Target, a nucleotidyltransferase domain-containing protein from Synechococcales: MAPLDPHHAVLRRQWAAEVRQLEQRRLQLLSAAAEAAGCLRRRWPCLKEVWLFGSVLESKRFRRHSDIDLAVEGLAPADQSEAMGLVEQVLDRNLETAGEPGCSIDLVRLEDLDPHWRQRIRQRALQLA

Starting design, an 86-residue minibinder: PSAEEAARLLDRIYMLRGKVAFIMEEAQPLKLAIKRNNERLRNSSSGSERAELQAQIAILKAQVQGKNFIMNQHDDEVDRAFEMLN

This is the structural model for those sequences.
Amino acid sequence: MAPLDPHHAVLRRQWAAEVRQLEQRRLQLLSAAAEAAGCLRRRWPCLKEVWLFGSVLESKRFRRHSDIDLAVEGLAPADQSEAMGLVEQVLDRNLETAGEPGCSIDLVRLEDLDPHWRQRIRQRALQLA
Amino acid sequence: PSAEEAARLLDRIYMLRGKVAFIMEEAQPLKLAIKRNNERLRNSSSGSERAELQAQIAILKAQVQGKNFIMNQHDDEVDRAFEMLN
Repeated sequence: MAPLDPHHAVLRRQWAAEVRQLEQRRLQLLSAAAEAAGCLRRRWPCLKEVWLFGSVLESKRFRRHSDIDLAVEGLAPADQSEAMGLVEQVLDRNLETAGEPGCSIDLVRLEDLDPHWRQRIRQRALQLA
Repeated sequence: PSAEEAARLLDRIYMLRGKVAFIMEEAQPLKLAIKRNNERLRNSSSGSERAELQAQIAILKAQVQGKNFIMNQHDDEVDRAFEMLN
């Protein structure tokens, strides 16, 4: 039996650690997104729905560079930029506390999507509020 | 896998991860510009200024999406290489 290459063992340990760290980031972002949804509903009580979608929902698809994707229903177009800023503040605070790099946020109004995309989000996404 | 195959897979993983890191560095100023433009958009009441900012954000987002697509291809290949090592 050939001896194990020490460089390969170090690399495998490093990658295992990186996989664990990425999963911890994913779970933290799920929690932070739920907090952000609560903040959104407190600021805009007339919001009907808040959805989380995209790669963050799937360990196999989530990457260090992945965006956080939210969809909302009941938000006026004029409020979309402020709502995105609120989500950014919540996620940035949570990531800073954890010593993690920031992430990009995308927030879309369901009303702005064609019916096909709207249905796909509702079928595949996680409703936060 | 053989020791030689394992060494080649590890070398490829290193190379692919380096490509992802480089692309992430290229994306950072674009992501920062998107954040700044979103902040400006939040503070603007001018219809023409808002339209201009929205167009700039859309262009920047498309550029980031292209970079994400390439990074995702490399990350998928890394995942496959790890599976072959096991």

The site on the target comprised a helical patch (H8, L11, R12, W15, E18), a loop (R63 to H65) and a largely acidic surface (E82, E88, D92, D106). The binder met it with two helices. Structures and outcomes alike came from structure prediction, and no binding was measured. Each mutant carried edits to the binder and was compared with the baseline, the best design up to that point.

## Mutant 1: Y14Q, R42K

In helix 1, Y14 grazed target L11, while R42 lay against target S81, E82 and G85 and formed a salt bridge with E88. Predicted affinity was lower, and the starting design remained the baseline. Q14 rested on target W15, but K42 only brushed S81 and E82. Lysine, shorter and lacking arginine's flat guanidinium group, lost the bridge, a plausible cause of the decline.

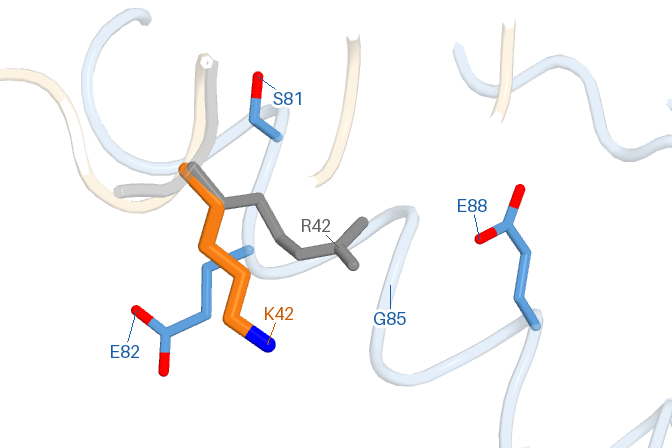
R42K near target S81, E82, G85 and E88, with the old side chain gray, the new one orange and target residues blue. Throughout, dashed lines are the polar contacts of just the one model drawn; the discussion ignores those that don't recur across predictions.

## Mutant 2: K35R, D75L

K35 in helix 1 paired with target D92, and D75 in helix 2 with target R63. The modelled interface improved, and both edits entered the baseline. R35 bridged target E88 as well as D92 and hydrogen-bonded to the C103 backbone, exploiting arginine's several donor groups. L75 gave up the salt bridge but still lay along R63, while binder M24 left target H65. The arginine network probably helped, although neither edit was tested alone.

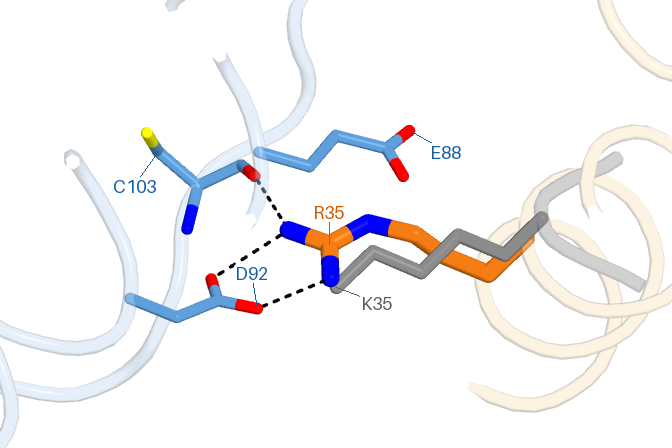
K35R with target E88, D92 and C103.

## Mutant 3: R35L, F82Q, L85I

R35 linked target E88, D92 and C103. In helix 2, F82 lay against target R12 and W15, and L85 grazed R12. The combination was computed to be strongly unfavorable and was discarded. The binder could not be placed reliably, so its new contacts were unknown. Removing a charged anchor and an aromatic contact together may have loosened widely separated parts of the interface.

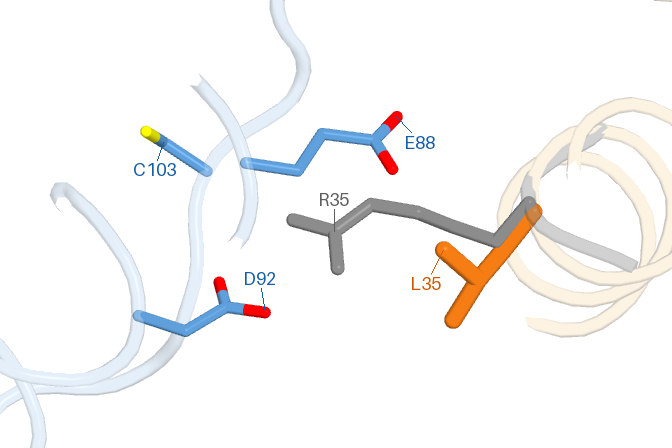
R35L laid onto the baseline pose, with target E88, D92 and C103.

## Mutant 4: M24F, N72D

M24 in helix 1 now had no consistent partner, and N72 in helix 2 hydrogen-bonded to target H65. Predicted binding was improved, making this mutant the baseline. F24 settled against target R64 and H65, and D72 kept the hydrogen bond. A rigid ring may suit these flat side chains, and a carboxylate the basic loop, but their contributions were not separated.

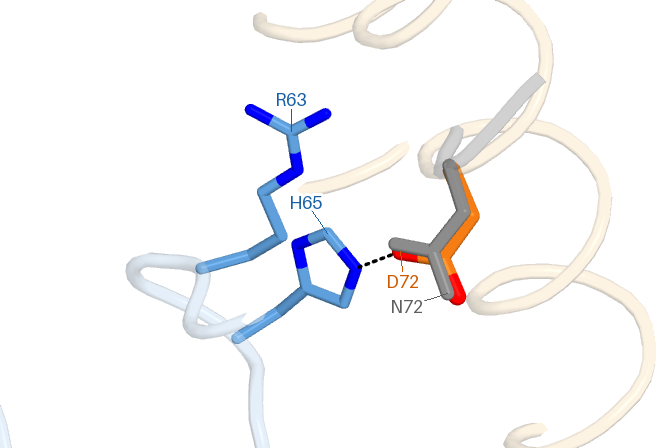
N72D beside target R63 and H65.

## Mutant 5: A3V, R17H, K31N

In helix 1, A3 had no steady partner, R17 rested on target W15 and paired with E18, and K31 skimmed target H65 and S104. Predicted affinity was much lower, so none was kept. V3 grazed target A2, N31 hydrogen-bonded to S104, and binder F24 reached target P101. However, H17 retained only the W15 contact, and binder F82 left target R12. Short and mostly neutral, histidine was probably a poor partner for E18.

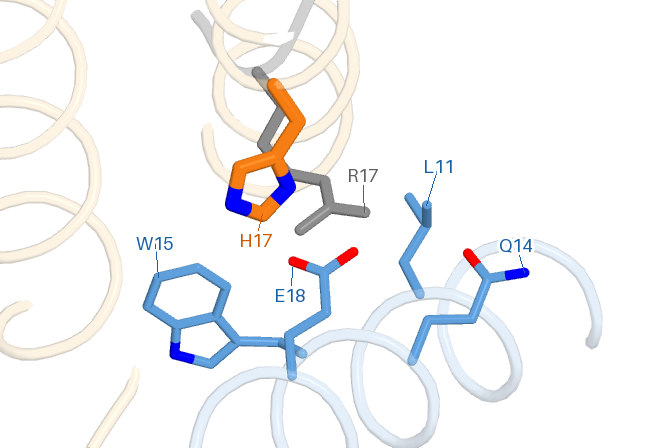
R17H among target L11, Q14, W15 and E18.

## Mutant 6: L10H, D72S

L10 in helix 1 touched target H8, and D72 hydrogen-bonded to target H65. The pair was predicted to be harmful and was dropped. H10 hydrogen-bonded to H8 and reached target L11, S72 kept the H65 bond, and binder F24 and N68 gained loop contacts, while F82 lost target R12. These contacts did not clearly explain the result, though losing a negative charge beside the basic loop may have mattered.

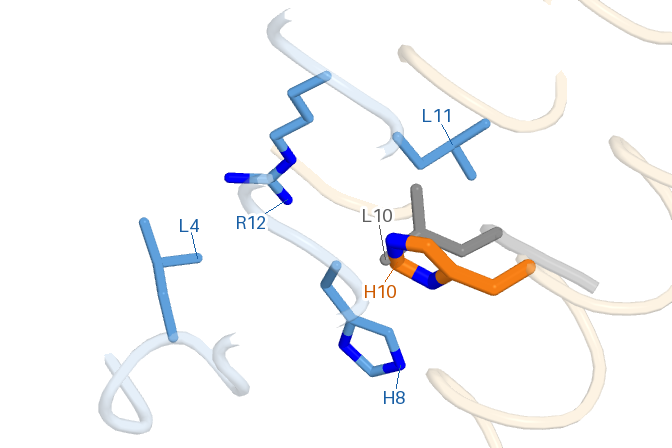
L10H with target L4, H8, L11 and R12.

## Mutant 7: I13H, D72E, L75M

I13 in helix 1 lightly touched target L11, D72 bonded to target H65, and L75 lay along target R63. The modelled interface deteriorated severely, and the baseline stood. No dependable binding arrangement emerged. Glutamate preserved the charge at 72, so its extra length may have fitted poorly, but either accompanying edit could have been responsible.

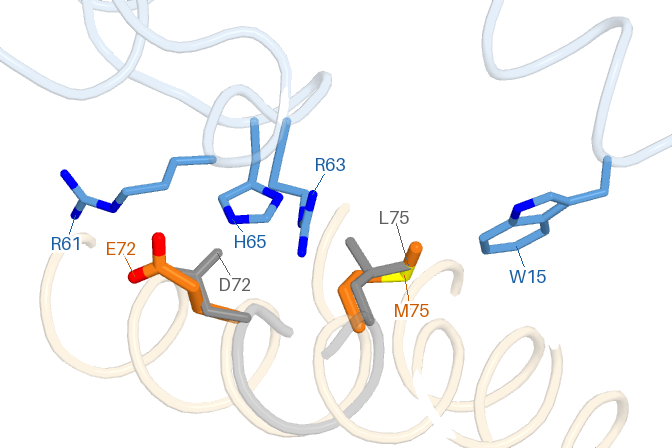
L75M and D72E with target W15, R61, R63 and H65.

## Mutant 8: L75Y, D79I

L75 and its helix 2 neighbor D79 both met target R63, the latter through a salt bridge. Predicted binding was essentially unchanged, and the edits were not adopted. Y75 spanned target W15 and R63, I79 only brushed them, and binder F24 reached target P101. The broader aromatic contact may have offset the lost bridge.

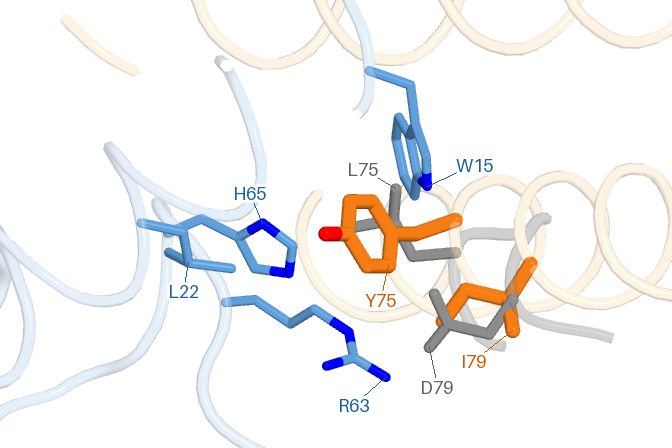
L75Y and D79I with target W15, L22, R63 and H65.

## Mutant 9: F24Y, F82W, N86D

F24 lay against target R64 and H65, F82 against target R12 and W15, and the C-terminal N86 had no regular partner. Predicted affinity was higher, and all three edits joined the baseline. Y24 kept the same loop contacts, W82 extended to target H8 and L11, and D86 formed a salt bridge with R12. The larger ring and the added charge probably complemented the helical patch, although no single edit could be credited.

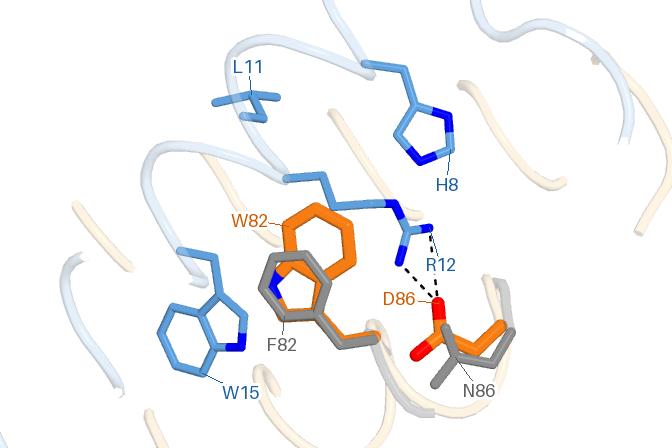
F82W and N86D with target H8, L11, R12 and W15.

## Mutant 10: K31L, D72L

K31 made glancing contact with target H65 and S104, and D72 hydrogen-bonded to H65. These edits were predicted to be very harmful and were rejected. The model found no trustworthy placement for the binder. Leucine side chains cannot hydrogen-bond, so two of them probably matched this polar surface poorly.

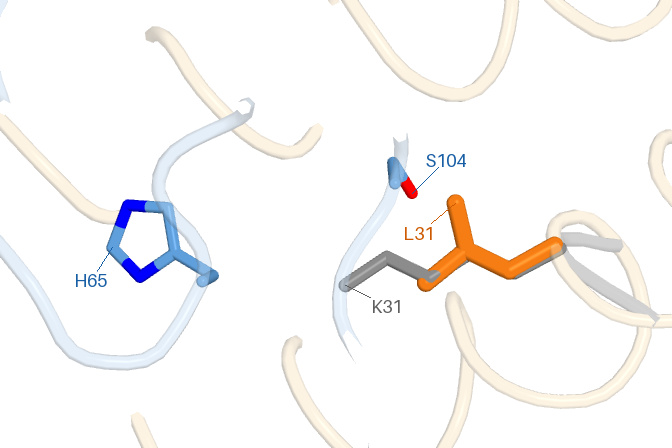
K31L laid onto the baseline pose, with target H65 and S104.

## Mutant 11: K31S, L75E

K31 sat at the edge of target H65 and S104, and L75 rested on target R63. Predicted binding was reduced, leaving the baseline in place. S31 grazed only S104, and E75 touched R63 without forming a salt bridge. Another acid beside binder D72, D76 and D79 may have added repulsion, or the shorter residue at 31 may have been at fault.

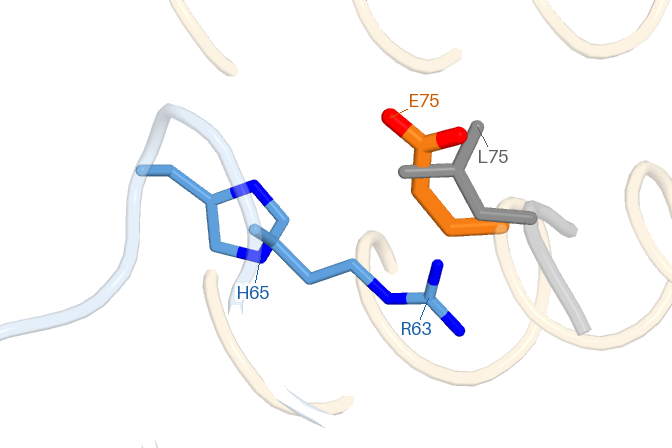
L75E beside target R63 and H65.

## Mutant 12: L10E, R35L, V78I

L10 contacted target H8, R35 engaged target E88, D92 and C103, and V78 in helix 2 touched target W15. The set was computed to be unfavorable and was not retained. E10 hydrogen-bonded to H8 and reached target H7 and L11, and I78 stayed on W15. L35 merely brushed E88, and the loss of arginine's polar network likely outweighed any gain.

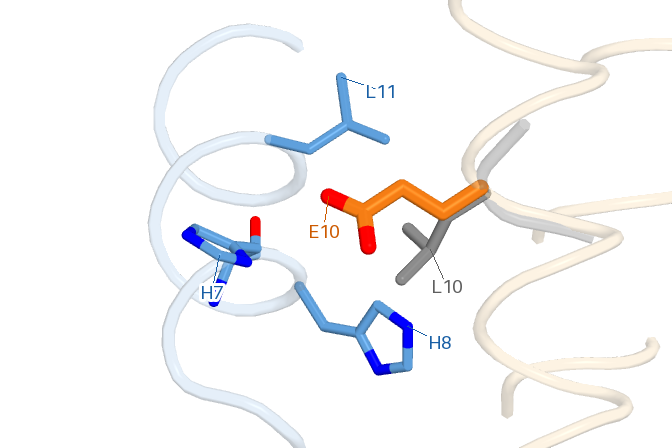
L10E with target H7, H8 and L11.

## Mutant 13: R35Y, D76S

R35 formed salt bridges with target E88 and D92, and D76 in helix 2 with target R63. The modelled interface deteriorated, so the baseline was kept. Y35 lay against E88 without the bridges or the C103 bond, S76 scarcely reached R63, and binder W82 lost target H8. As in mutant 12, an uncharged residue apparently could not replace arginine, though the edit at 76 also removed an ion pair.

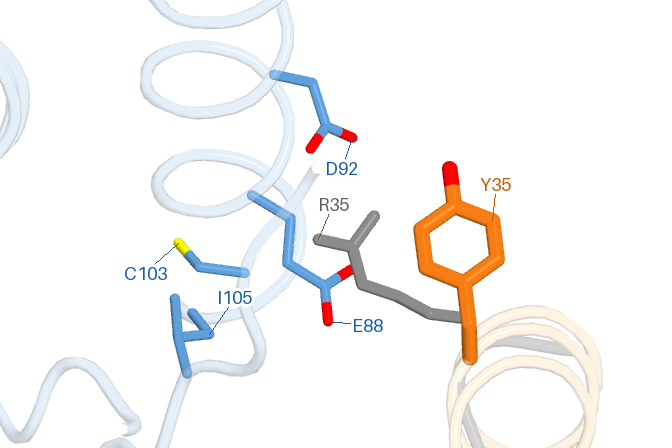
R35Y with target E88, D92, C103 and I105.

## Mutant 14: L10I, L75F

L10 touched target H8, and L75 touched target R63. Predicted affinity was lower, and neither edit was carried forward. I10 added target L11 and F75 added target H65, but binder W82 lost H8. The contacts offered no firm explanation; the reshaped side chains may have shifted the binder away from its best fit.

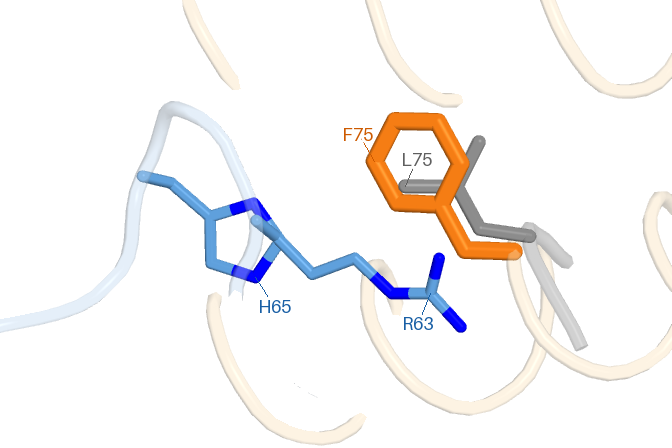
L75F beside target R63 and H65.

## Mutant 15: R17Q, M71F, D72N

R17 paired with target E18, while M71 in helix 2 and D72 both met target H65. Predicted binding was greatly reduced, and the mutant was set aside. Q17 only skimmed target L11, W15 and E18, and binder D79 lost its bridge to target R63. F71 touched R63 and H65, and both N72 and binder N68 hydrogen-bonded to H65. Since asparagine at 72 had been tolerated earlier, the broken salt bridges were likelier causes, with the E18 loss echoing mutant 5.

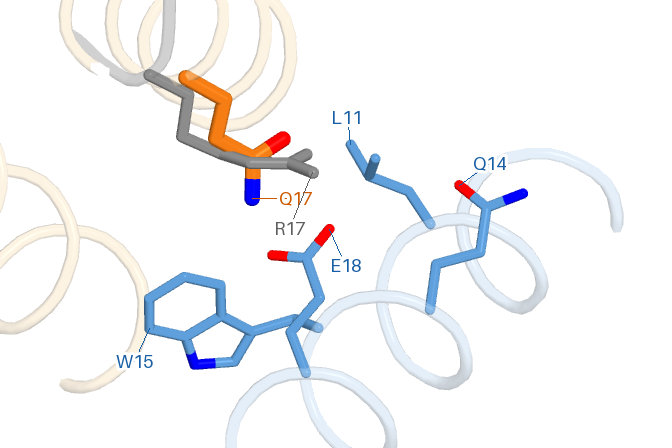
R17Q among target L11, Q14, W15 and E18.

## Mutant 16: L75Q, D86T

L75 lay along target R63, and D86 paired with target R12. The edits were computed to be unfavorable, and the baseline did not change. Q75 still touched R63, but T86 had no stable partner. Binder Y24 lost target R64 and V78 lost target W15, although L41 gained target S81. Removing the terminal salt bridge may have let the binder shift.

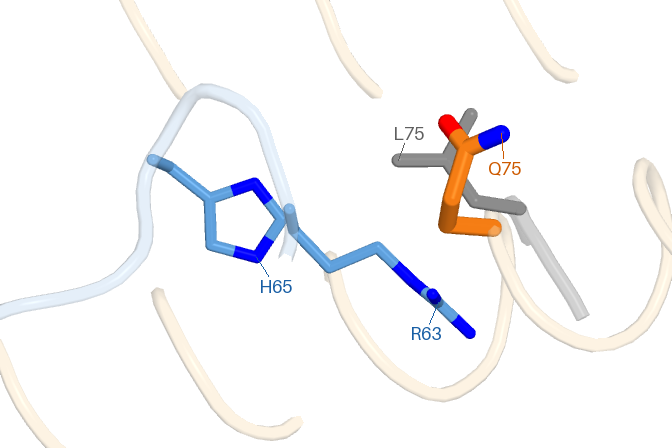
L75Q beside target R63 and H65.

## Mutant 17: Y24M, N68S

Y24 covered target R64 and H65, and N68 in helix 2 also lay against H65. This pair was predicted to be harmful and was not kept. M24 and S68 each only grazed H65, suggesting that slimmer side chains left the loop poorly supported.

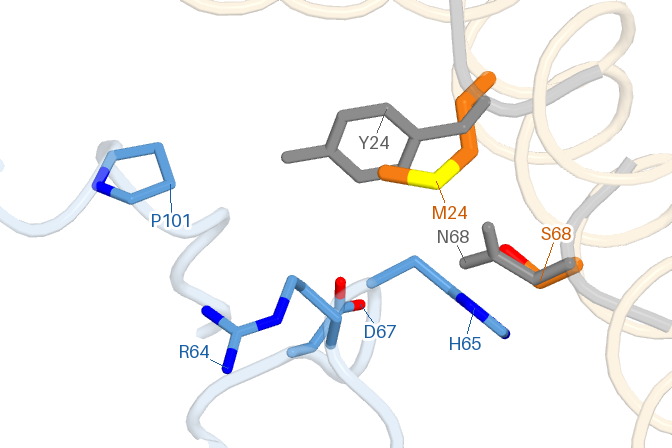
Y24M and N68S with target R64, H65, D67 and P101.

## Final design and preferences of the target

Mutant 9 was the best design overall. It differed from the start by M24Y, K35R, N72D, D75L, F82W and N86D, and had a confidently modelled interface and much higher predicted affinity.

Final sequence: PSAEEAARLLDRIYMLRGKVAFIYEEAQPLKLAIRRNNERLRNSSSGSERAELQAQIAILKAQVQGKNFIMDQHLDEVDRAWEMLD

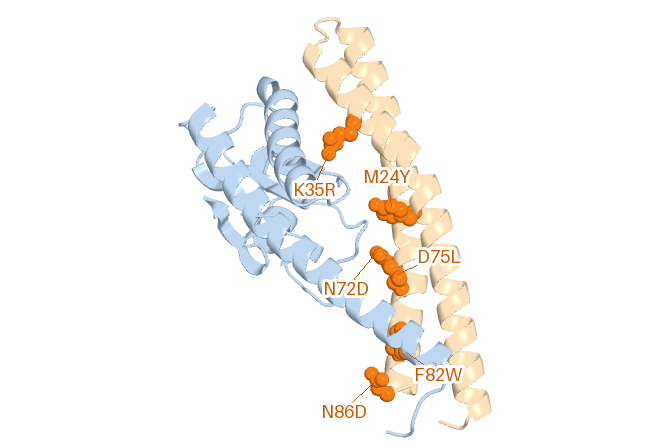
The final complex, with the target pale blue, the binder pale orange and side chains differing from the start as orange spheres.

Because edits were always combined, the preferences at single positions remained inferences. The predictions favored arginine at binder positions 17, 35 and 42, facing target E18, E88 and D92, while binder K61, never edited, paired with target D106. At the target's R63 to H65 loop, they favored an aromatic ring at 24, aspartate at 72 and 76, and leucine at 75, supported by binder N68, M71 and D79. Tyrosine at 75 with isoleucine at 79 was a comparable alternative. At the helical patch, they favored tryptophan at 82, aspartate at 86 opposite target R12, and leucine at 10.

The predictions argued against shortening or neutralizing the arginines, replacing binder D72 or K31, and shrinking the side chains around target H65. Added contacts alone were a poor guide, and mutants that broke a salt bridge generally fared worse unless they gained a substantial interaction in exchange.